User: The target is 30S ribosomal protein S8 from Halobacteriales: MDDQAIKNEIVYAMVRKRITGGNKKQVTTIVGMPLPSHLEGRGKALIDDLVQDGVVERYGGGHRANVRLSSLDAGVAYLRANDGEVPFGFE

The starting binder is a nanobody, numbered sequentially like the target: QWQLVESGGGLVQAGGSLRLSCTASGFTSDIGVVGWYRQTAGNEREWVAFIFRNGTTNYADSVKGRFTISRDNAKNTVYLQMNSLKPEDTAVYYCAAFGGRAGGPSWGQGTPVTVSS

Modelled complex:
């Protein structure tokens, strides 16, 4: 299983949907959009890596934590640095 | 969103081969992960194989070594080459494309495969 491919799909989806600034989404929404259901658990765990890398920020407390990109530029830079495709219109 | 059309299913003898195709139309630039599922009567759909944007592949244990997934992005098409087919591979095969929206993938209509002994 290619963890970097999973992380790239998550970041791609967040860039494409402009999940940054005041636009935050629950982790389950973020991983469920780009991934088959059997990979969602791994995707959720890899959110922690993306937060550690600084490209994703965790927002709020409690049982329904939300996430966003640190910025659109950070998301695009992450994709380029990791051989990911950048969504059309965000180059 | 996307329309997905599967093709290539049919009747084949055990030990034979088939190649399934899944062709996408619509806003295909956003398609990320594409996969194949299969379903037998009275059972849930089970995943078979997936391919990521970068070409990385992932297979269910039951098909590993016999099936190969590939993609041709210029044609917006994903293939499933099925070799050394067994009667247990008999199912309706569906393709699924991820990345377009929350709430799960877009599905094709399904293509039936029957493997006779």
């Amino acid at each position: 299983m290619d963890d970097q491919a999973i992380k790239n799909e998550i970041v791609y989806a967040m860039v494409r949907k402009r999940i940054t600034g005041g636009n935050k989404k629950q982790v389950t929404t973020i991983v469920g959009m780009p991934l088959p259901s059997h990979l969602e658990g791994r995707g959720k765990a890899l959110i922690d890596d993306l937060v550690q890398d600084g490209v994703v920020e965790r927002y709020g407390g409690g049982h329904r934590a939300n996430v966003r990109l640190s910025s659109l530029d950070a998301g695009v830079a992450y994709l380029r640095a990791n051989d990911g495709e950048v969504p059309f219109g965000f180059e | 969103q996307w329309q997905l059309v599967e093709s290539g299913g049919g009747l084949v003898q055990a030990g034979g081969s088939l190649r399934l195709s899944c062709t996408a139309s619509g806003f295909t630039s956003d398609i990320g992960v594409v996969g194949w599922y299969r379903q037998t009567a009275g059972n849930e759909r089970e995943w078979v194989a997936f391919i990521f944007r970068n070409g990385t592949t992932n297979y269910a244990d039951s098909v590993k070594g016999r099936f190969t997934i590939s993609r041709d992005n210029a044609k917006n098409t994903v293939y499933l080459q099925m070799n050394s087919l067994k009667p247990e591979d008999t199912a309706v095969y569906y393709c699924a494309a991820f990345g377009g929206r929350a709430g799960g993938p877009s599905w094709g209509q399904g293509t039936p495969v029957t493997v006779s002994s």

Reply: Every structure and binding effect described here is a computed prediction, not a measurement.

User: Is binding impaired by V33K, in the binder's CDR1?

Reply: Yes, predicted binding is severely impaired. Val33 rests against the target's Glu9 and Pro36, whereas with lysine no reliable binding arrangement emerges. The long, charged side chain probably fits poorly here, despite the acid nearby. Valine stays.

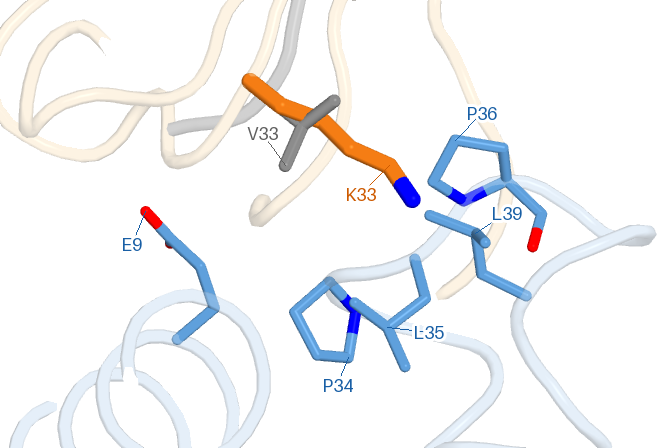
V33K is laid onto the earlier pose, with the old side chain gray, the new one orange, and target Glu9, Pro34, Leu35, Pro36 and Leu39 blue. Throughout, dashed lines are the polar contacts of just the one model drawn; the text goes by what most predictions agree on, which may be fewer bonds.

User: Tell me if V33N compromises binding.

Reply: Yes, predicted binding is compromised. Asn33 hydrogen-bonds to the target's Glu9 and Pro34 backbone but gives up Pro36. Although the binder's Phe52 gains contact with target Leu35, its Ser29 loses a backbone hydrogen bond to target Tyr12, and its Asp30 loses packing and a salt bridge with target Arg16. The losses seem to outweigh the gains, so the parent sequence stands.

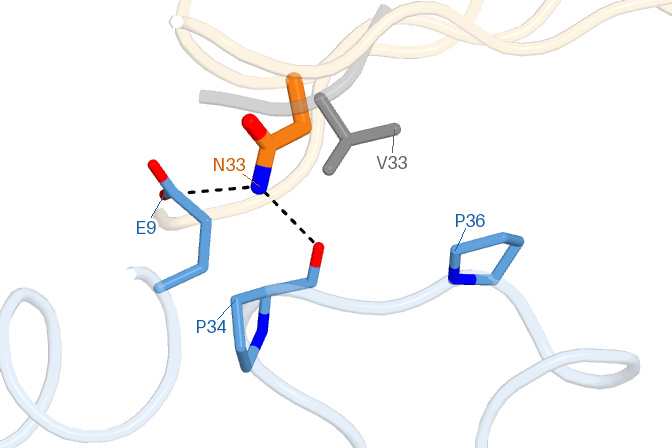
V33N is shown with target Glu9, Pro34 and Pro36.

User: What consequence does R53H, in CDR2, have for binding?

Reply: Modelled binding becomes much weaker. Arg53 lies against the target's Glu9, Tyr12 and Glu85 and forms a salt bridge with Glu9. Histidine, shorter and mostly uncharged, probably cannot do the same, and the variant has no dependable placement. Arginine stays.

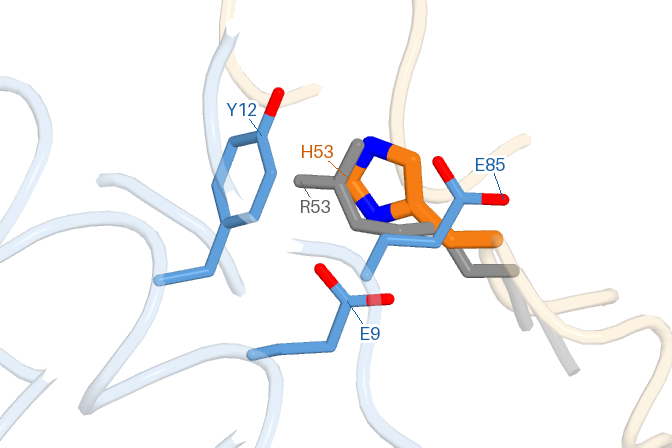
R53H is shown with target Glu9, Tyr12 and Glu85.

User: With F52L next door, would the binder hold onto the target more firmly?

Reply: No, it is expected to hold far less firmly. Phe52 nestles among the target's helical residues Ala5, Ile6, Glu9 and Leu39, while leucine yields no convincing complex. It is also hydrophobic, but may be too small to fill the ring's place. The replacement is dropped.

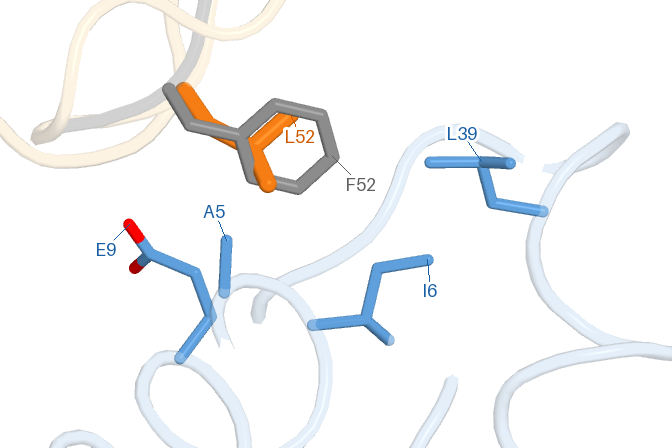
F52L is shown with target Ala5, Ile6, Glu9 and Leu39.

User: Would N58E, also in CDR2, make the binder better?

Reply: Probably, yes: predicted binding improves. Like the asparagine, Glu58 hydrogen-bonds to the target's His38, and it also reaches the target's Met1. Its extra length and negative charge may suit this spot near the histidine and the start of the target chain. N58E enters the parent sequence.

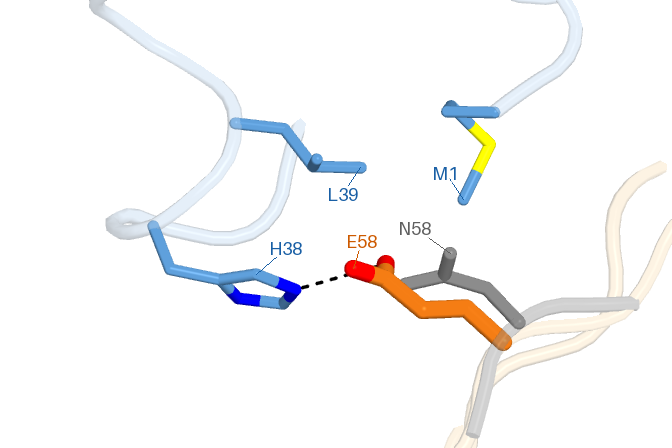
N58E is shown with target Met1, His38 and Leu39.

User: Is that new parent's binding impaired by F50M, in CDR2?

Reply: No, predicted binding is roughly preserved. Phe50 leans on the target's Pro36 and His38, whereas Met50 meets target Leu39, and the binder's Glu58 loses its hydrogen bond to His38. The exchange appears about even, so this step leaves the parent sequence unchanged.

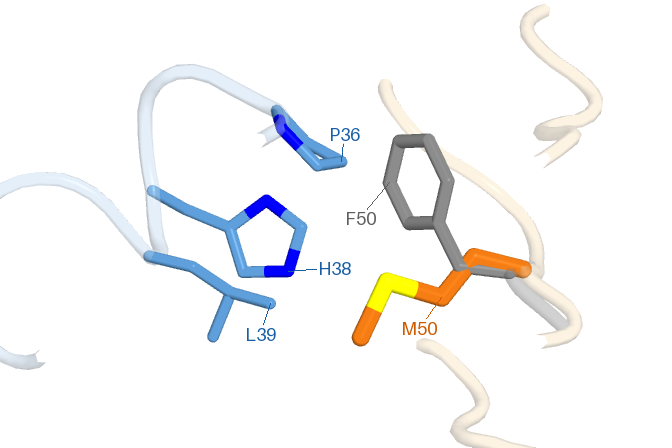
F50M is shown with target Pro36, His38 and Leu39.

User: Tell me if D30Y, in CDR1, compromises binding.

Reply: Yes, badly, according to the prediction. Asp30 hydrogen-bonds to the target's Tyr12 and sits against its Arg16 in a salt bridge. Tyr30 only grazes Tyr12. A bulky neutral ring cannot supply the charge pairing, which likely contributes to the decline. Aspartate stays.

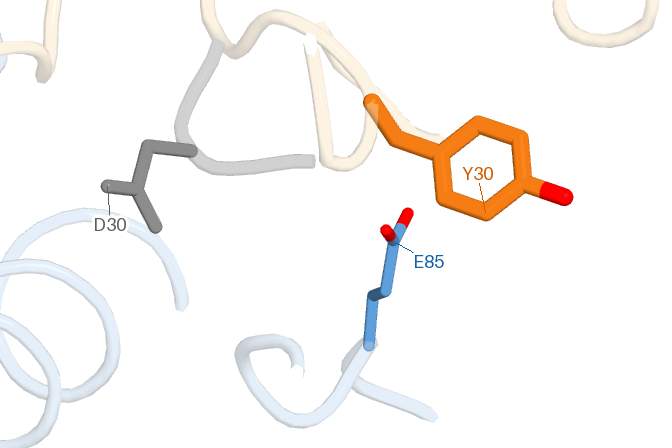
D30Y is shown with target Glu85, the old binder laid onto the new pose.

User: What does E58D do to binding?

Reply: Computed binding becomes much weaker. Asp58 keeps the charge and the contact with target Met1 but, being a carbon shorter, seems unable to reach target His38 for the hydrogen bond. That is only a partial explanation, since F50M loses the same bond at no evident cost. Glutamate stays.

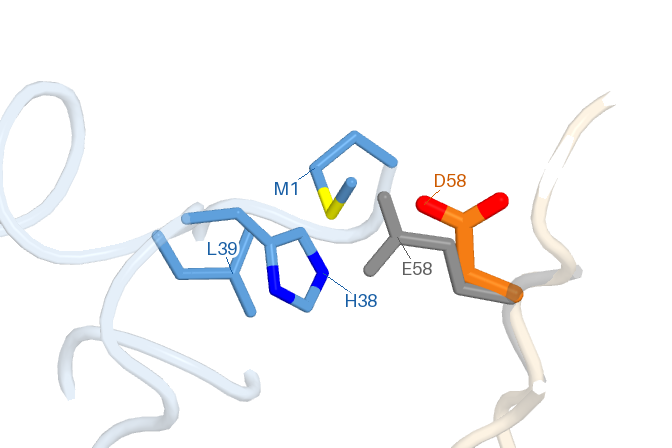
E58D is shown with target Met1, His38 and Leu39.

User: Would the binder hold on more firmly with R53L?

Reply: No, the predicted hold is far less firm. In the current parent sequence, Arg53 forms salt bridges with both Glu9 and Glu85 of the target and touches its Tyr12. Leucine offers these acids neither charge nor side-chain hydrogen bonds, plausibly why no trustworthy pose appears. It is not kept.

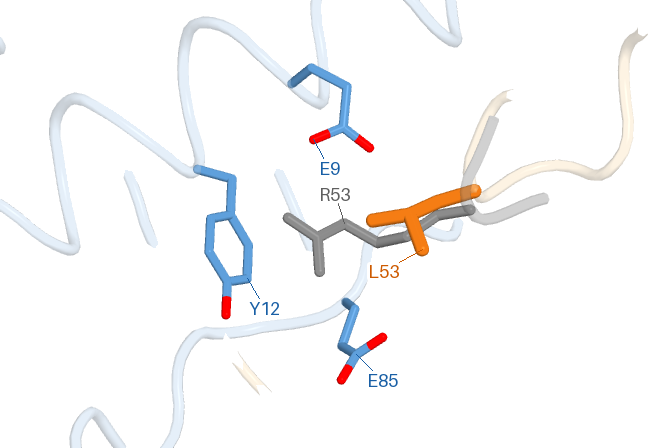
R53L is laid onto the earlier pose beside target Glu9, Tyr12 and Glu85.

User: Would S29F, in CDR1, improve the binder?

Reply: Probably not; it looks much worse in the prediction. Ser29 hydrogen-bonds through its backbone to target Tyr12. Phe29 finds no lasting contact, and the binder's Asp30 stops packing against target Arg16. The large ring may shift how the loop sits. Serine stays.

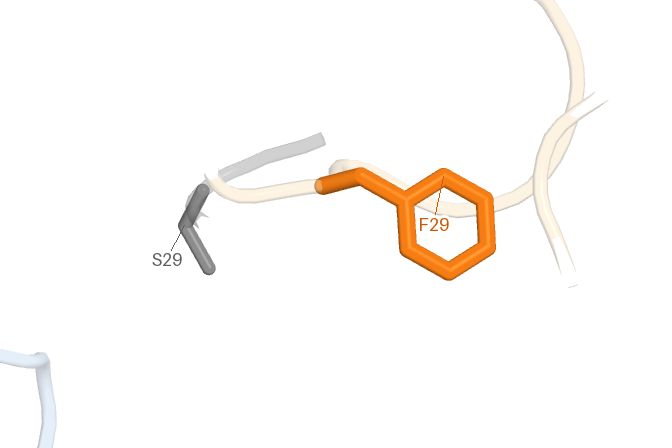
S29F is shown with the old binder laid onto the new pose and no target residue near enough to draw.

User: Is binding impaired by F50S?

Reply: Not at all; predicted binding is enhanced. Phe50 presses against the target's Pro36 and His38, while Ser50 merely brushes them, so the contacts do not explain the gain. Perhaps a small side chain leaves its neighbors more room to settle. F50S joins N58E in the parent sequence.

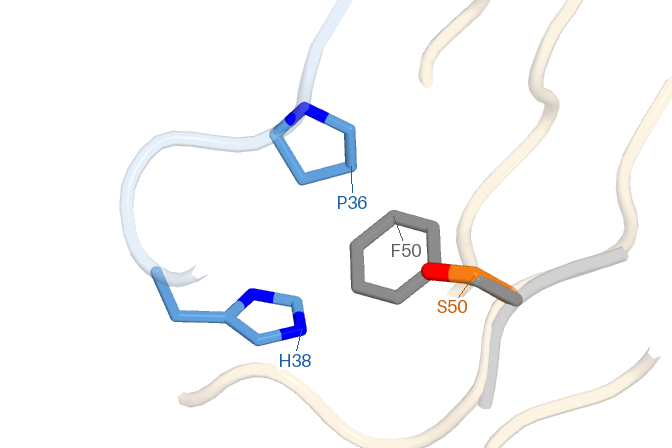
F50S is shown with target Pro36 and His38.

User: Tell me if F52Y compromises binding.

Reply: Yes, modelled binding is heavily compromised. Phe52 still fits among the target's Ala5, Ile6, Glu9 and Leu39, but the tyrosine variant cannot be placed with any certainty. The added hydroxyl may be crowded or left without a partner. Together with F52L, this suggests a site particular about shape. Phenylalanine stays.

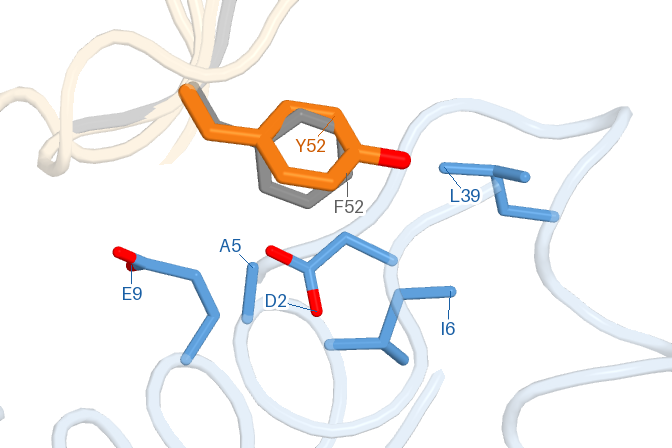
F52Y is shown with target Asp2, Ala5, Ile6, Glu9 and Leu39.

User: What consequence does R101L, in CDR3, have for binding?

Reply: Essentially none is predicted. Arg101 only skims the target's Lys17 and Met33. Leu101 settles against the target's Arg16 and Lys17 and makes a backbone hydrogen bond to Lys17, but the binder's Gly100 loses its own backbone bond to that lysine. These changes seem to cancel, and the replacement is not carried forward.

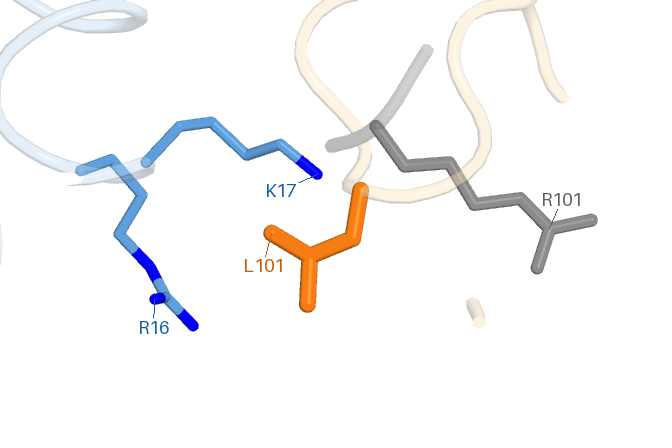
R101L is shown with target Arg16 and Lys17.

User: Would going back to asparagine, with E58N, give a firmer hold?

Reply: No, a far looser one is expected. In this parent sequence, Glu58 hydrogen-bonds to target His38, while Asn58 makes only faint contact with target Asp2. Asparagine does bond to His38 in the starting binder, so glutamate may matter more once the binder's Phe50 has become serine. Glu58 stays.

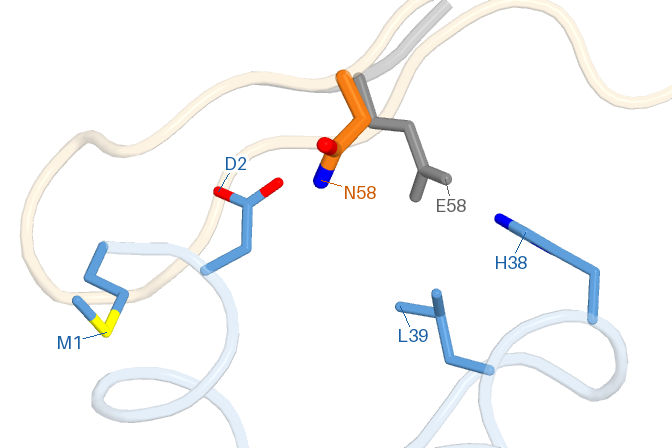
E58N is shown with target Met1, Asp2, His38 and Leu39.

User: Would G99W, in CDR3, make the binder better?

Reply: Probably not; predicted binding looks worse. Gly99 shares a backbone-to-backbone hydrogen bond with target Met33. The Trp99 backbone bonds to target Arg16 instead, and the binder's Gly100 switches from target Lys17 to Met33. The binder's Val33 and Arg53 gain contacts with target Glu9, but its Ser29 loses the bond to target Tyr12. The bulk appears to rearrange the interface unfavorably, so glycine stays.

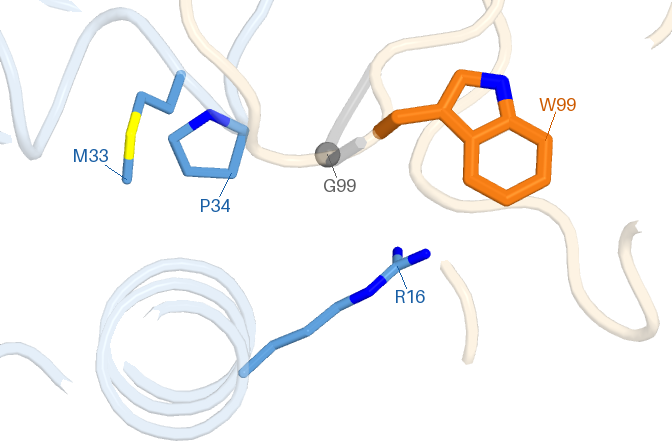
G99W is shown with target Arg16, Met33 and Pro34.

User: Is binding impaired by R53S?

Reply: Yes, greatly, in the prediction. Ser53 hydrogen-bonds to target Glu9 through both backbone and side chain, but arginine's salt bridges to Glu9 and Glu85 disappear, along with its packing against target Tyr12. The binder's Asp30 also loses its hydrogen bond to Tyr12. As with histidine and leucine, the likely problem is the loss of a long, positive side chain. Arginine stays.

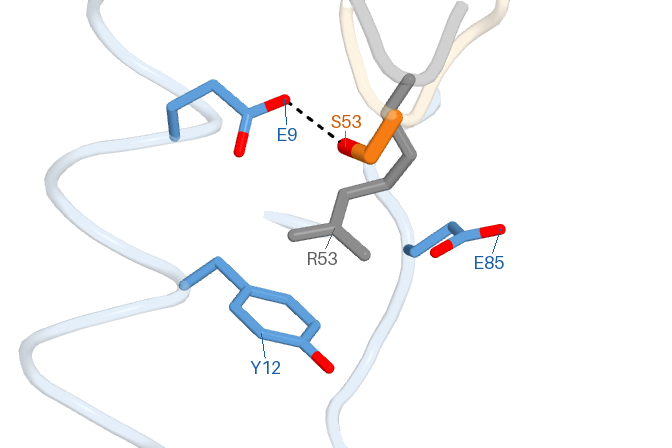
R53S is shown with target Glu9, Tyr12 and Glu85.

User: Which design comes out best after these steps?

Reply: The one carrying N58E and F50S, which has a confidently modelled interface and is predicted to bind far better than the start: QWQLVESGGGLVQAGGSLRLSCTASGFTSDIGVVGWYRQTAGNEREWVASIFRNGTTEYADSVKGRFTISRDNAKNTVYLQMNSLKPEDTAVYYCAAFGGRAGGPSWGQGTPVTVSS

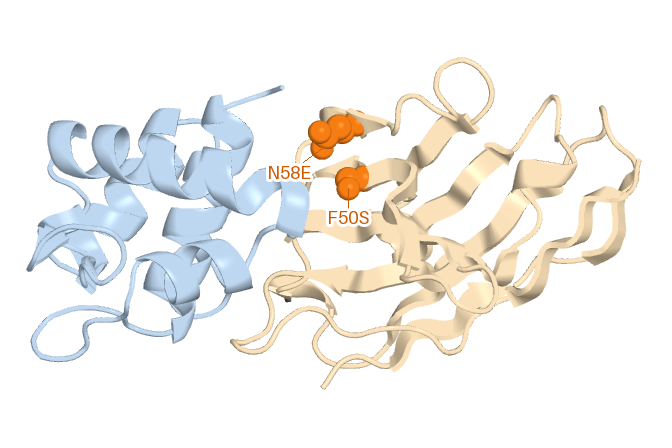
The whole final complex is shown with the target pale blue, the binder pale orange, and the side chains changed by F50S and N58E as orange spheres.

User: What does this target want from a binder?

Reply: The predictions favor a CDR2 with phenylalanine at 52, fitted among the target's Ala5, Ile6, Glu9 and Leu39, and arginine at 53, bridging the target's Glu9 and Glu85. They prefer glutamate at binder position 58, facing target His38, and a small serine at 50.

In CDR1 they favor a small Ser29 and an acidic Asp30 by the target's Tyr12 and Arg16, with a compact, nonpolar Val33 against target Pro36. In CDR3, Gly99 and Gly100 offer backbone bonds to target Met33 and Lys17, while position 101 accepts either arginine or leucine. The modelled interface also uses the binder's Trp47 on target His38, its Asn54 and Thr56 on target Asp2, and its Phe98 along target Pro34 to Pro36, though no step replaces these or Gly100.

The predictions argue against large rings at binder positions 29, 30 and 99, lysine or asparagine at 33, and giving up the arginine at 53. Even modest replacements, such as leucine or tyrosine at 52 and aspartate or asparagine at 58, carry a large predicted cost.